# Mutations in a minibinder against a PaaI family thioesterase

The target is a PaaI family thioesterase from Chryseobacterium.

Target sequence: MKIPKMDLMTRKAGMFNGAMIASLVDVSSGYAAVSHYEEDCYVVTVELKVNYLRPAIGDALVSKSYVIKGGAKISVIRTEIYTVDEYNISESHVATSLVTMMKIK

Starting binder, the first baseline: QDFSSFFFRVLARARRRPKRRGGSSEAEFLALFAAPLRRVFDRMAKDRKKRRKKKKKKSKDEPGEVILVLYPKDDRLYLEDNDGKRYELELQ

This is the structural model for those sequences.
């Protein structure tokens, strides 16, 4: 994959918006929840809390989601967000979150 | 607000299209990214279901961690899963 050349020294260039991060948290956590249940189901977000830890500067966002507890209806997921610089294969931990999902069918 | 040149181009592209009026710039930004992300999620969930039925049972090689990568390429935005399957976000 060829990555566009970016000058990360320009402070505001290459910064992911916090709303983008929250959206990725929501989708990633939902996918983890449905994957946990092993079959076709619908989940909705009951609660989502995101703590932004560092400026989100980089070439891509990486989410890592873990199902902490999957009950019959309620799942609790931890989702961590990183930015990566694909030129250097480095990571910055930019957000941590706790998400509650509910299975509705 | 200062965005990367890629995300600036993406937002500028989205603004070229005639759209009905909708709220603040923050709400407009969320609609530009949240809805496409939700659509990709829906496709990912369907594809996971198909893979499980076709492959029968790949018992027990799910680690419990889901990894997704959101990245730009060639003026498009992509979401990629653990298996390397890539989904394009349809931004206008």
């Amino acid at each position: 994959m060829k990555i566009p050349k970016m000058d990360l020294m320009t402070r505001k260039a290459g910064m992911f918006n916090g709303a983008m991060i929250a959206s990725l948290v929501d989708v990633s956590s939902g996918y983890a929840a449905v994957s946990h249940y092993e079959e076709d189901c619908y989940v909705v977000t009951v609660e989502l809390k995101v703590n932004y830890l560092r400026p989100a500067i980089g070439d891509a966002l990486v989410s890592k989601s873990y199902v902490i507890k999957g009950g019959a209806k309620i799942s609790v997921i931890r989702t961590e967000i990183y930015t990566v610089d694909e030129y250097n294969i480095s990571e910055s931990h930019v957000a941590t979150s706790l998400v509650t999902m509910m299975k509705i069918k | 607000q200062d965005f990367s040149s890629f995300f600036f181009r993406v937002l500028a592209r989205a603004r070229r299209r005639p759209k009905r009026r909708g709220g603040s710039s923050e709400a407009e930004f969320l609609a530009l990214f949240a809805a496409p992300l939700r659509r990709v999620f829906d496709r990912m969930a369907k594809d996971r279901k198909k893979r499980r039925k076709k492959k029968k049972k790949k018992s027990k090689d799910e680690p419990g961690e889901v990894i997704l990568v959101l990245y730009p390429k060639d003026d498009r935005l992509y979401l990629e899963d653990n298996d390397g399957k890539r989904y394009e976000l349809e931004l206008q």

All structures and binding outcomes here come from computation, not measurement.

## Alanine 34 to arginine, methionine 44 to aspartate

Per the model, binding after these two mutations falls far below the baseline. Both lie in the binder's second helix, where Ala34 grazes target Ser23 and Met44 rests against target Tyr31. The mutant cannot be placed reliably, so its contacts are unknown. A short, charged aspartate is plausibly a poor partner for the aromatic ring, though the arginine may also contribute.

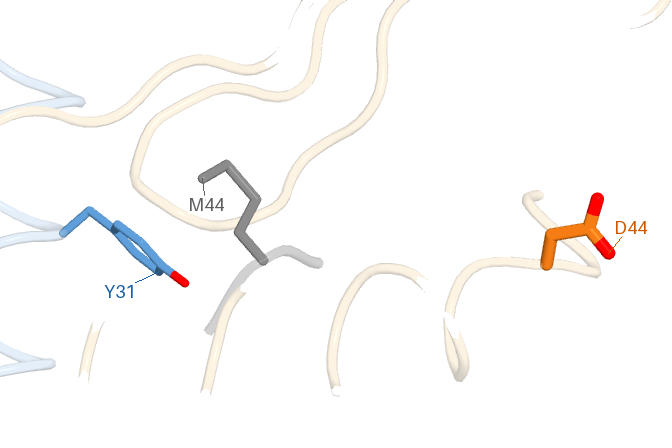
Methionine 44 to aspartate near target Tyr31, overlaid on the baseline pose, with the old side chain gray, the new orange and target residues blue. Throughout, dashed lines are the polar contacts of just the one model drawn; only those that persist from model to model count as bonds in the text.

## Aspartate 2 to tyrosine, phenylalanine 7 to isoleucine, phenylalanine 29 to valine, tyrosine 71 to phenylalanine

This mutant is likely to bind far less avidly than the baseline. Binder Phe7 and Phe29 together cover target Phe16, Ala19 and Met20. In the shifted pose, Ile7 only brushes target Val62, and Val29 retains Met20 alone. Binder position 2 loses target Lys12, while position 71 keeps target Ala60. Shrinking two aromatic side chains probably leaves the hydrophobic patch poorly covered, despite new contacts elsewhere.

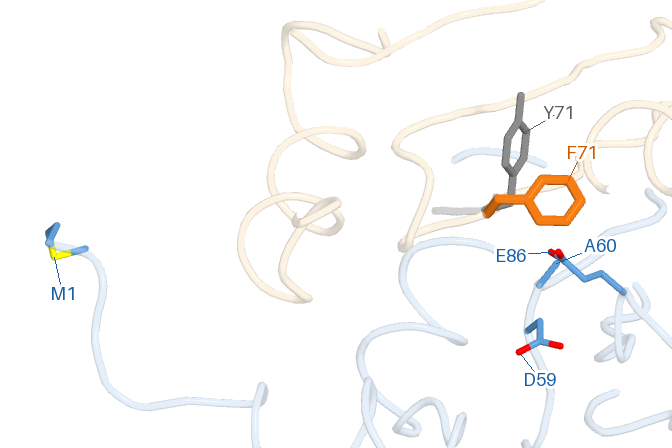
Tyrosine 71 to phenylalanine, with target Met1, Asp59, Ala60 and Glu86.

## Leucine 37 to tyrosine, methionine 44 to glutamate, isoleucine 67 to alanine, leucine 68 to proline

One would expect this mutant to bind much more weakly than the baseline, and no dependable pose emerges. Leu68, in the binder's first strand, normally touches target Ser28 and forms a backbone hydrogen bond with target Ser63. Proline lacks an amide hydrogen and could disrupt that strand pairing. Binder Ile67 makes only light contact, but replacing Leu37, against target Ser23 and Val27, or charging position 44 could also be costly.

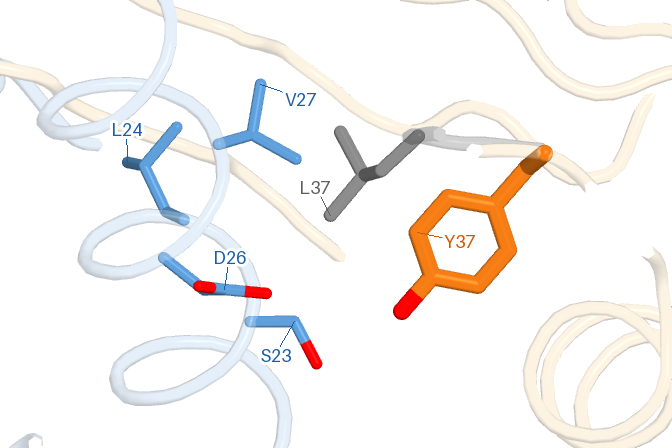
Leucine 37 to tyrosine, overlaid on the baseline pose, with target Ser23, Leu24, Asp26 and Val27.

## Leucine 70 to phenylalanine, lysine 73 to tyrosine

Introduced into the baseline, these first-strand mutations produce a large loss in predicted binding. Binder Leu70 meets target Leu61 through both packing and a backbone hydrogen bond, whereas Lys73 has no lasting partner. Position 70 is thus the likelier cause, although the mutant's placement is too uncertain to confirm it.

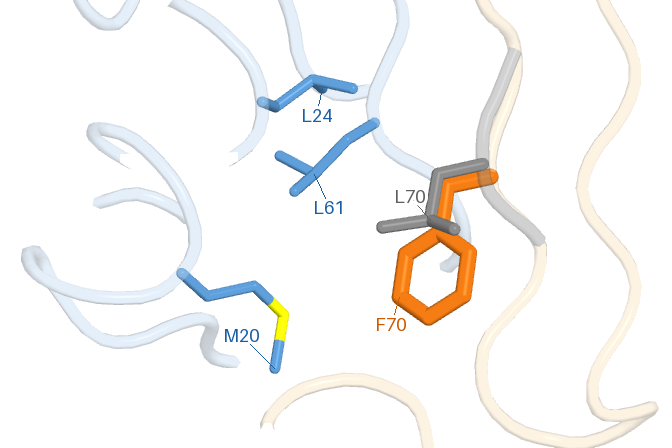
Leucine 70 to phenylalanine, with target Met20, Leu24 and Leu61.

## Glutamate 65 to phenylalanine, leucine 79 to phenylalanine

Modelled binding after this pair moves sharply downward from the baseline, leaving no trustworthy pose. Binder Glu65 lies against target Tyr66 and hydrogen-bonds to it, which a phenylalanine side chain cannot do. Leu79, in the binder's second strand, only skims target Leu24. Either the missing bond or the added bulk could be responsible.

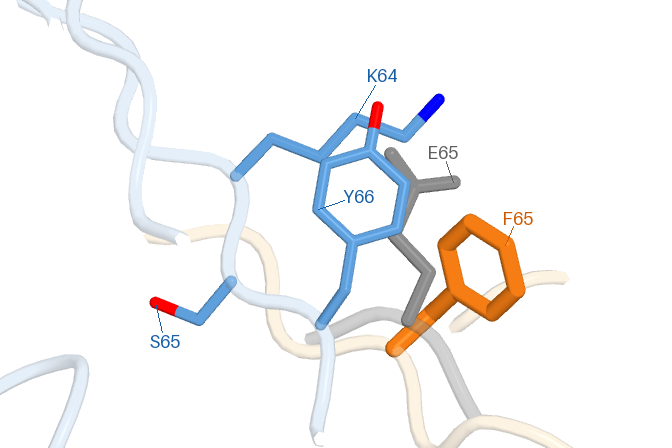
Glutamate 65 to phenylalanine, with target Lys64, Ser65 and Tyr66.

## Lysine 49 to phenylalanine, valine 69 to lysine

This mutant is predicted to bind more avidly than the baseline. In the second helix, position 49 trades a salt bridge with target Asp40 for packing against target Glu39. On the strand, Lys69 keeps the contact with target Val62, adds Ala60 and hydrogen-bonds to Asn88. Lysine may suit this site because its hydrocarbon stem can pack while its amine reaches a polar partner. The pose also shifts, and neither mutation can be credited alone. Both enter the baseline.

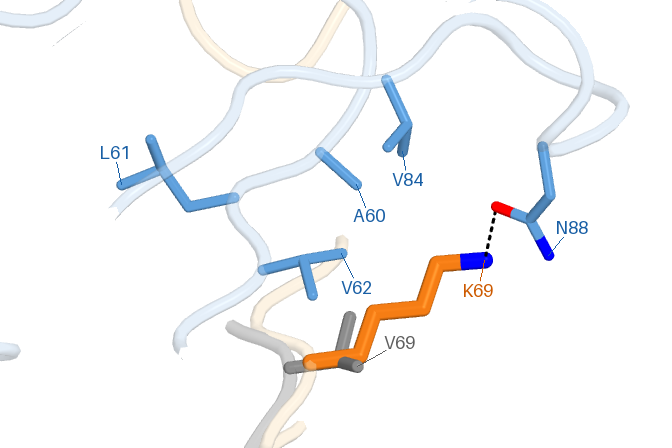
Valine 69 to lysine, with target Ala60, Leu61, Val62, Val84 and Asn88.

## Serine 4 to histidine, leucine 70 to glycine

Compared with the new baseline, this mutant is expected to bind far more weakly, and its pose is unresolved. Glycine removes the side chain that meets target Leu61 and may loosen the paired strand. In the first helix, histidine might also crowd target Phe16, which binder Ser4 touches.

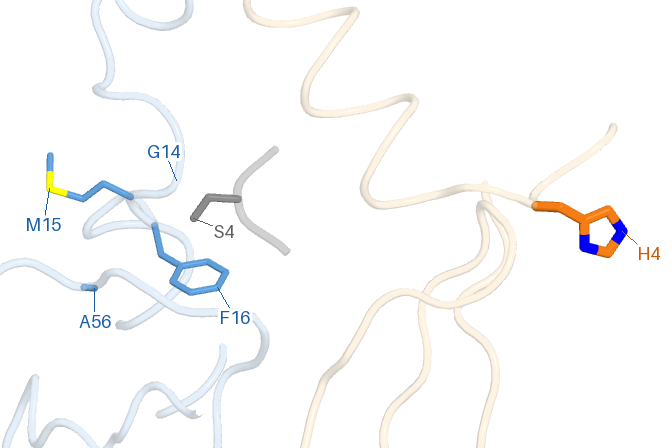
Serine 4 to histidine, overlaid on the baseline pose, with target Gly14, Met15, Phe16 and Ala56.

## Aspartate 2 to serine, leucine 79 to tyrosine

These mutations produce essentially no net change in predicted binding. Binder Ser2 removes a negative charge near target Asp59, and Tyr79 turns light contacts with target Leu24 and Val27 into packing while hydrogen-bonding to Ser23. However, the pose shifts and binder Phe3 leaves target Asp59 and Leu61, so gains and losses may cancel. The baseline is retained.

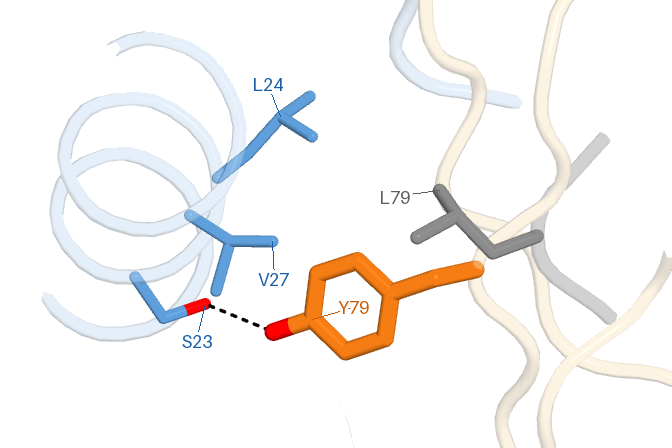
Leucine 79 to tyrosine, with target Ser23, Leu24 and Val27.

## Leucine 68 to arginine, leucine 70 to methionine

Per the model, binding after these strand mutations drops steeply from the baseline. Binder Leu68 sits against target Ser28 and Tyr31, and Leu70 against target Leu61. No reliable pose shows the replacements, but burying arginine's charge would probably be costly, and methionine may not reproduce leucine's branched fit.

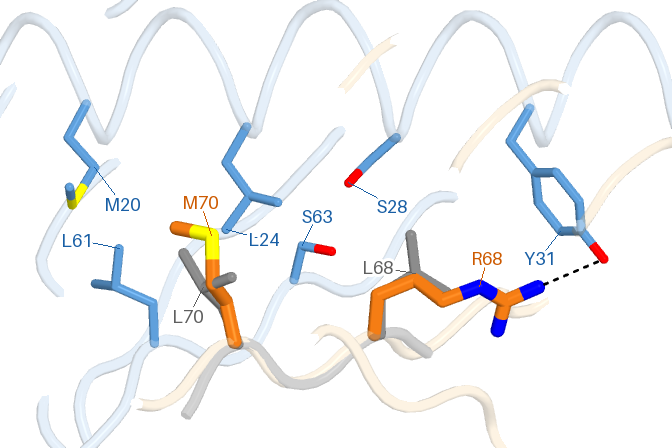
Leucine 68 to arginine and leucine 70 to methionine, with target Met20, Leu24, Ser28, Tyr31, Leu61 and Ser63.

## Leucine 37 to alanine, aspartate 81 to lysine

This mutant is likely to bind much less avidly than the baseline, and it finds no convincing position on the target. Alanine is probably too short to replace binder Leu37 against target Ser23 and Val27. The charge reversal at binder position 81, which only brushes target Tyr31, may add to the loss.

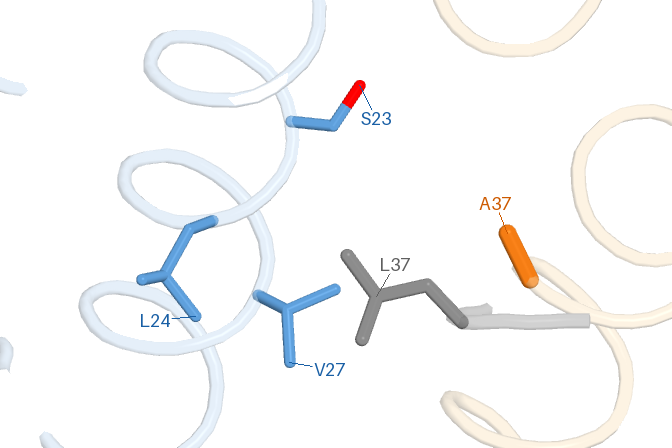
Leucine 37 to alanine, overlaid on the baseline pose, with target Ser23, Leu24 and Val27.

## Alanine 34 to glutamine, proline 63 to leucine

One would expect this mutant to bind about as tightly as the baseline. Binder Gln34 hydrogen-bonds to target Ser23, which alanine scarcely reaches, while loop position 63 loses a faint contact with target Val67. The new bond may do little more than replace one to water. Neither mutation is kept.

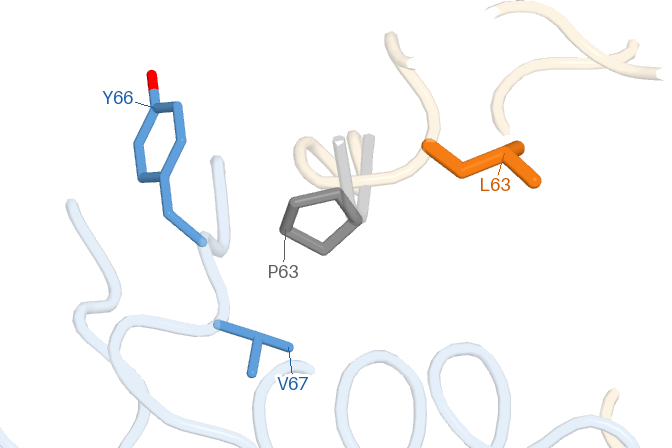
Proline 63 to leucine, with target Tyr66 and Val67.

## Phenylalanine 41 to glutamine, alanine 45 to isoleucine

Introduced into the baseline, this second-helix pair produces a gain in predicted binding. Binder Phe41 spans target Val27, Gly30, Tyr31 and Val34; glutamine keeps only Val27 but hydrogen-bonds to its backbone. One turn along, binder Ile45 packs against target Tyr31, Val34 and Tyr42, where alanine makes little contact. As the pose shifts, the isoleucine appears to take over packing that the ring gives up, so the two mutations may depend on each other. Both join the baseline.

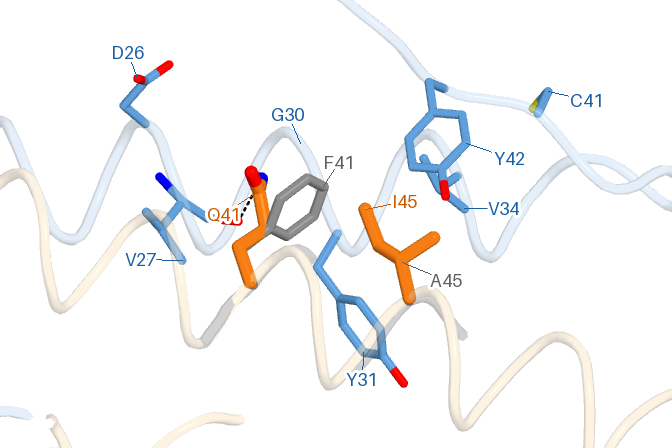
Phenylalanine 41 to glutamine and alanine 45 to isoleucine, with target Asp26, Val27, Gly30, Tyr31, Val34, Cys41 and Tyr42.

## Glutamine 1 to serine, valine 66 to glutamine

Computed binding after these mutations stays about level with the baseline. Binder position 1 has no persistent contact in either form. Gln66 loses valine's packing against target Tyr31 but keeps target Ala32 and the backbone bond to Ser65, which may explain the tolerance. The baseline stands.

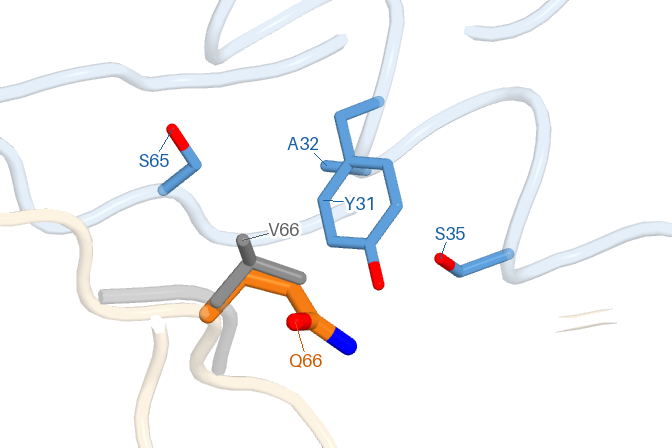
Valine 66 to glutamine, with target Tyr31, Ala32, Ser35 and Ser65.

## Phenylalanine 33 to tyrosine, leucine 37 to asparagine, arginine 52 to proline, proline 72 to valine

This mutant is predicted to bind far less avidly than the baseline, with no credible pose. Binder Phe33 and Leu37 cover target Met20, Ser23 and Val27, a largely nonpolar surface that may disfavor added polarity. Binder Arg52 bonds to the backbone of target Glu38 and forms a salt bridge with Asp40; proline cannot replace these links and may distort the helix. Binder Pro72 only grazes target Asp59. The individual effects cannot be separated.

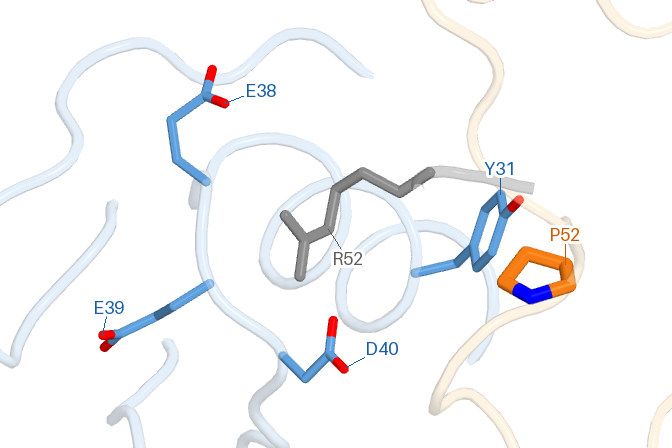
Arginine 52 to proline, overlaid on the baseline pose, with target Tyr31, Glu38, Glu39 and Asp40.

## Glutamate 26 to leucine, arginine 38 to histidine, arginine 48 to phenylalanine, lysine 55 to glycine

One would expect this mutant to bind more tightly than the baseline. Binder His38 hydrogen-bonds to target Asp26 and packs against Val27, which arginine hardly touches. Binder Phe48 gives up hydrogen bonds to the backbone of target Ser35 and Tyr37, but stays against Ser35 and adds aromatic packing with Tyr31. Binder positions 26 and 55 have no stable contacts before or after, making 38 and 48 the likelier contributors, though the pose also moves. All four mutations are carried forward.

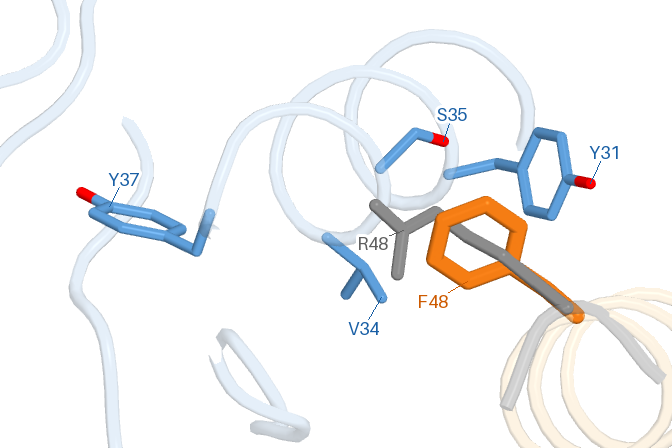
Arginine 48 to phenylalanine, with target Tyr31, Val34, Ser35 and Tyr37.

## Phenylalanine 3 to leucine, leucine 11 to asparagine

These first-helix mutations produce no appreciable change in predicted binding. Binder Phe3 contacts target Asn17, Met20, Asp59, Ala60 and Leu61, whereas Leu3, in a shifted pose, merely skims target Asp26. Binder position 11 gains a faint contact with target Ala19, and Leu91 reaches target Met1. The contacts do not explain why losing so much packing costs so little. The baseline is unchanged.

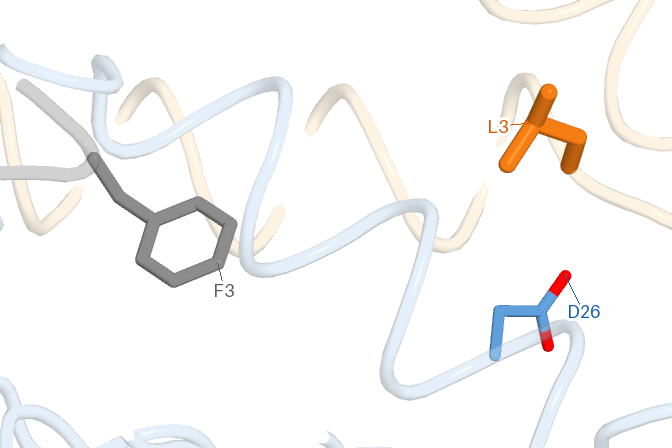
Phenylalanine 3 to leucine near target Asp26, with the baseline binder overlaid on the new pose.

## Phenylalanine 49 to isoleucine, leucine 70 to tryptophan

Per the model, binding after this pair moves far below the baseline. Binder Phe49 touches target Val34, Asp40, Cys41 and Tyr42, of which isoleucine retains only Asp40. Binder Trp70 preserves the packing and backbone bond with target Leu61 and adds Met20, Leu24 and Val27. Yet the pose shifts, parting binder Phe7 from target Met20 and binder His38 from target Asp26 and Val27. The large ring may gain its contacts at the expense of others, although the smaller side chain at 49 could equally matter. Neither mutation is kept.

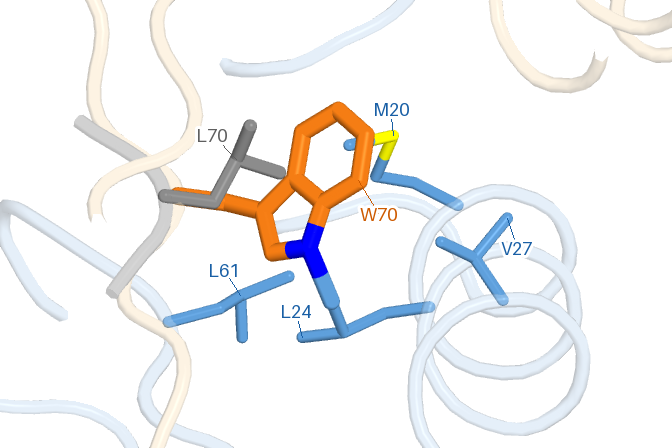
Leucine 70 to tryptophan, with target Met20, Leu24, Val27 and Leu61.

## The final design and what the predictions favor

The best design carries Leu26, His38, Gln41, Ile45, Phe48, Phe49, Gly55 and Lys69, and is predicted to bind far better than the starting binder.

Final sequence: QDFSSFFFRVLARARRRPKRRGGSSLAEFLALFAAPLHRVQDRMIKDFFKRRKKGKKKSKDEPGEVILKLYPKDDRLYLEDNDGKRYELELQ

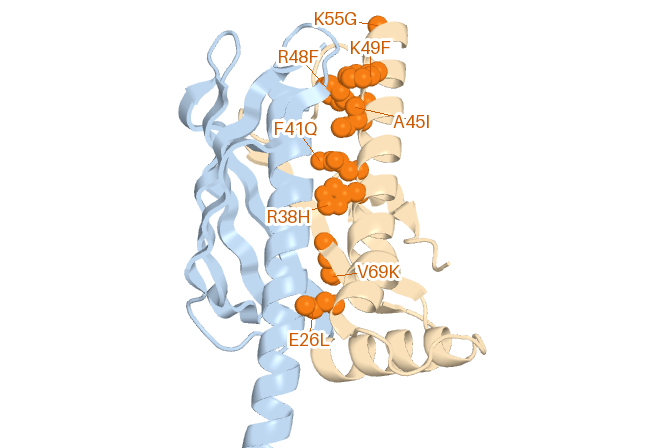
The final complex, with the target pale blue, the binder pale orange and side chains that differ from the start as orange spheres.

The predictions favor a binder that pairs a strand with the target's strand while covering the neighboring helical surface. Binder Gly64, Val66, Leu68 and Leu70 form backbone hydrogen bonds with target Val67, Ser65, Ser63 and Leu61, respectively. Leucine is preferred at binder positions 68 and 70, while 66 tolerates glutamine and 69 accommodates a long lysine.

Across target Phe16, Ala19, Met20, Ser23 and Val27, the favored binder side chains are hydrophobic: Phe7, Phe29, Phe33 and Leu37. Polar His38 and Gln41 then supply hydrogen bonds to target Asp26 and the Val27 backbone. Farther along, bulky nonpolar Ile45, Phe48 and Phe49 join Met44 around target Tyr31, Val34 and Tyr42, and binder Arg52 offers a positive charge to the target's acidic loop from Glu38 to Asp40.

The predictions argue against replacing binder Leu37, Leu68 or Leu70, placing an acid at 44, shrinking the rings at 7 and 29 together, or putting proline into the contacting helix or strand. Because every mutant combines mutations, these preferences are inferences. Added contacts alone do not ensure a predicted gain, particularly when the binder shifts and gives up others.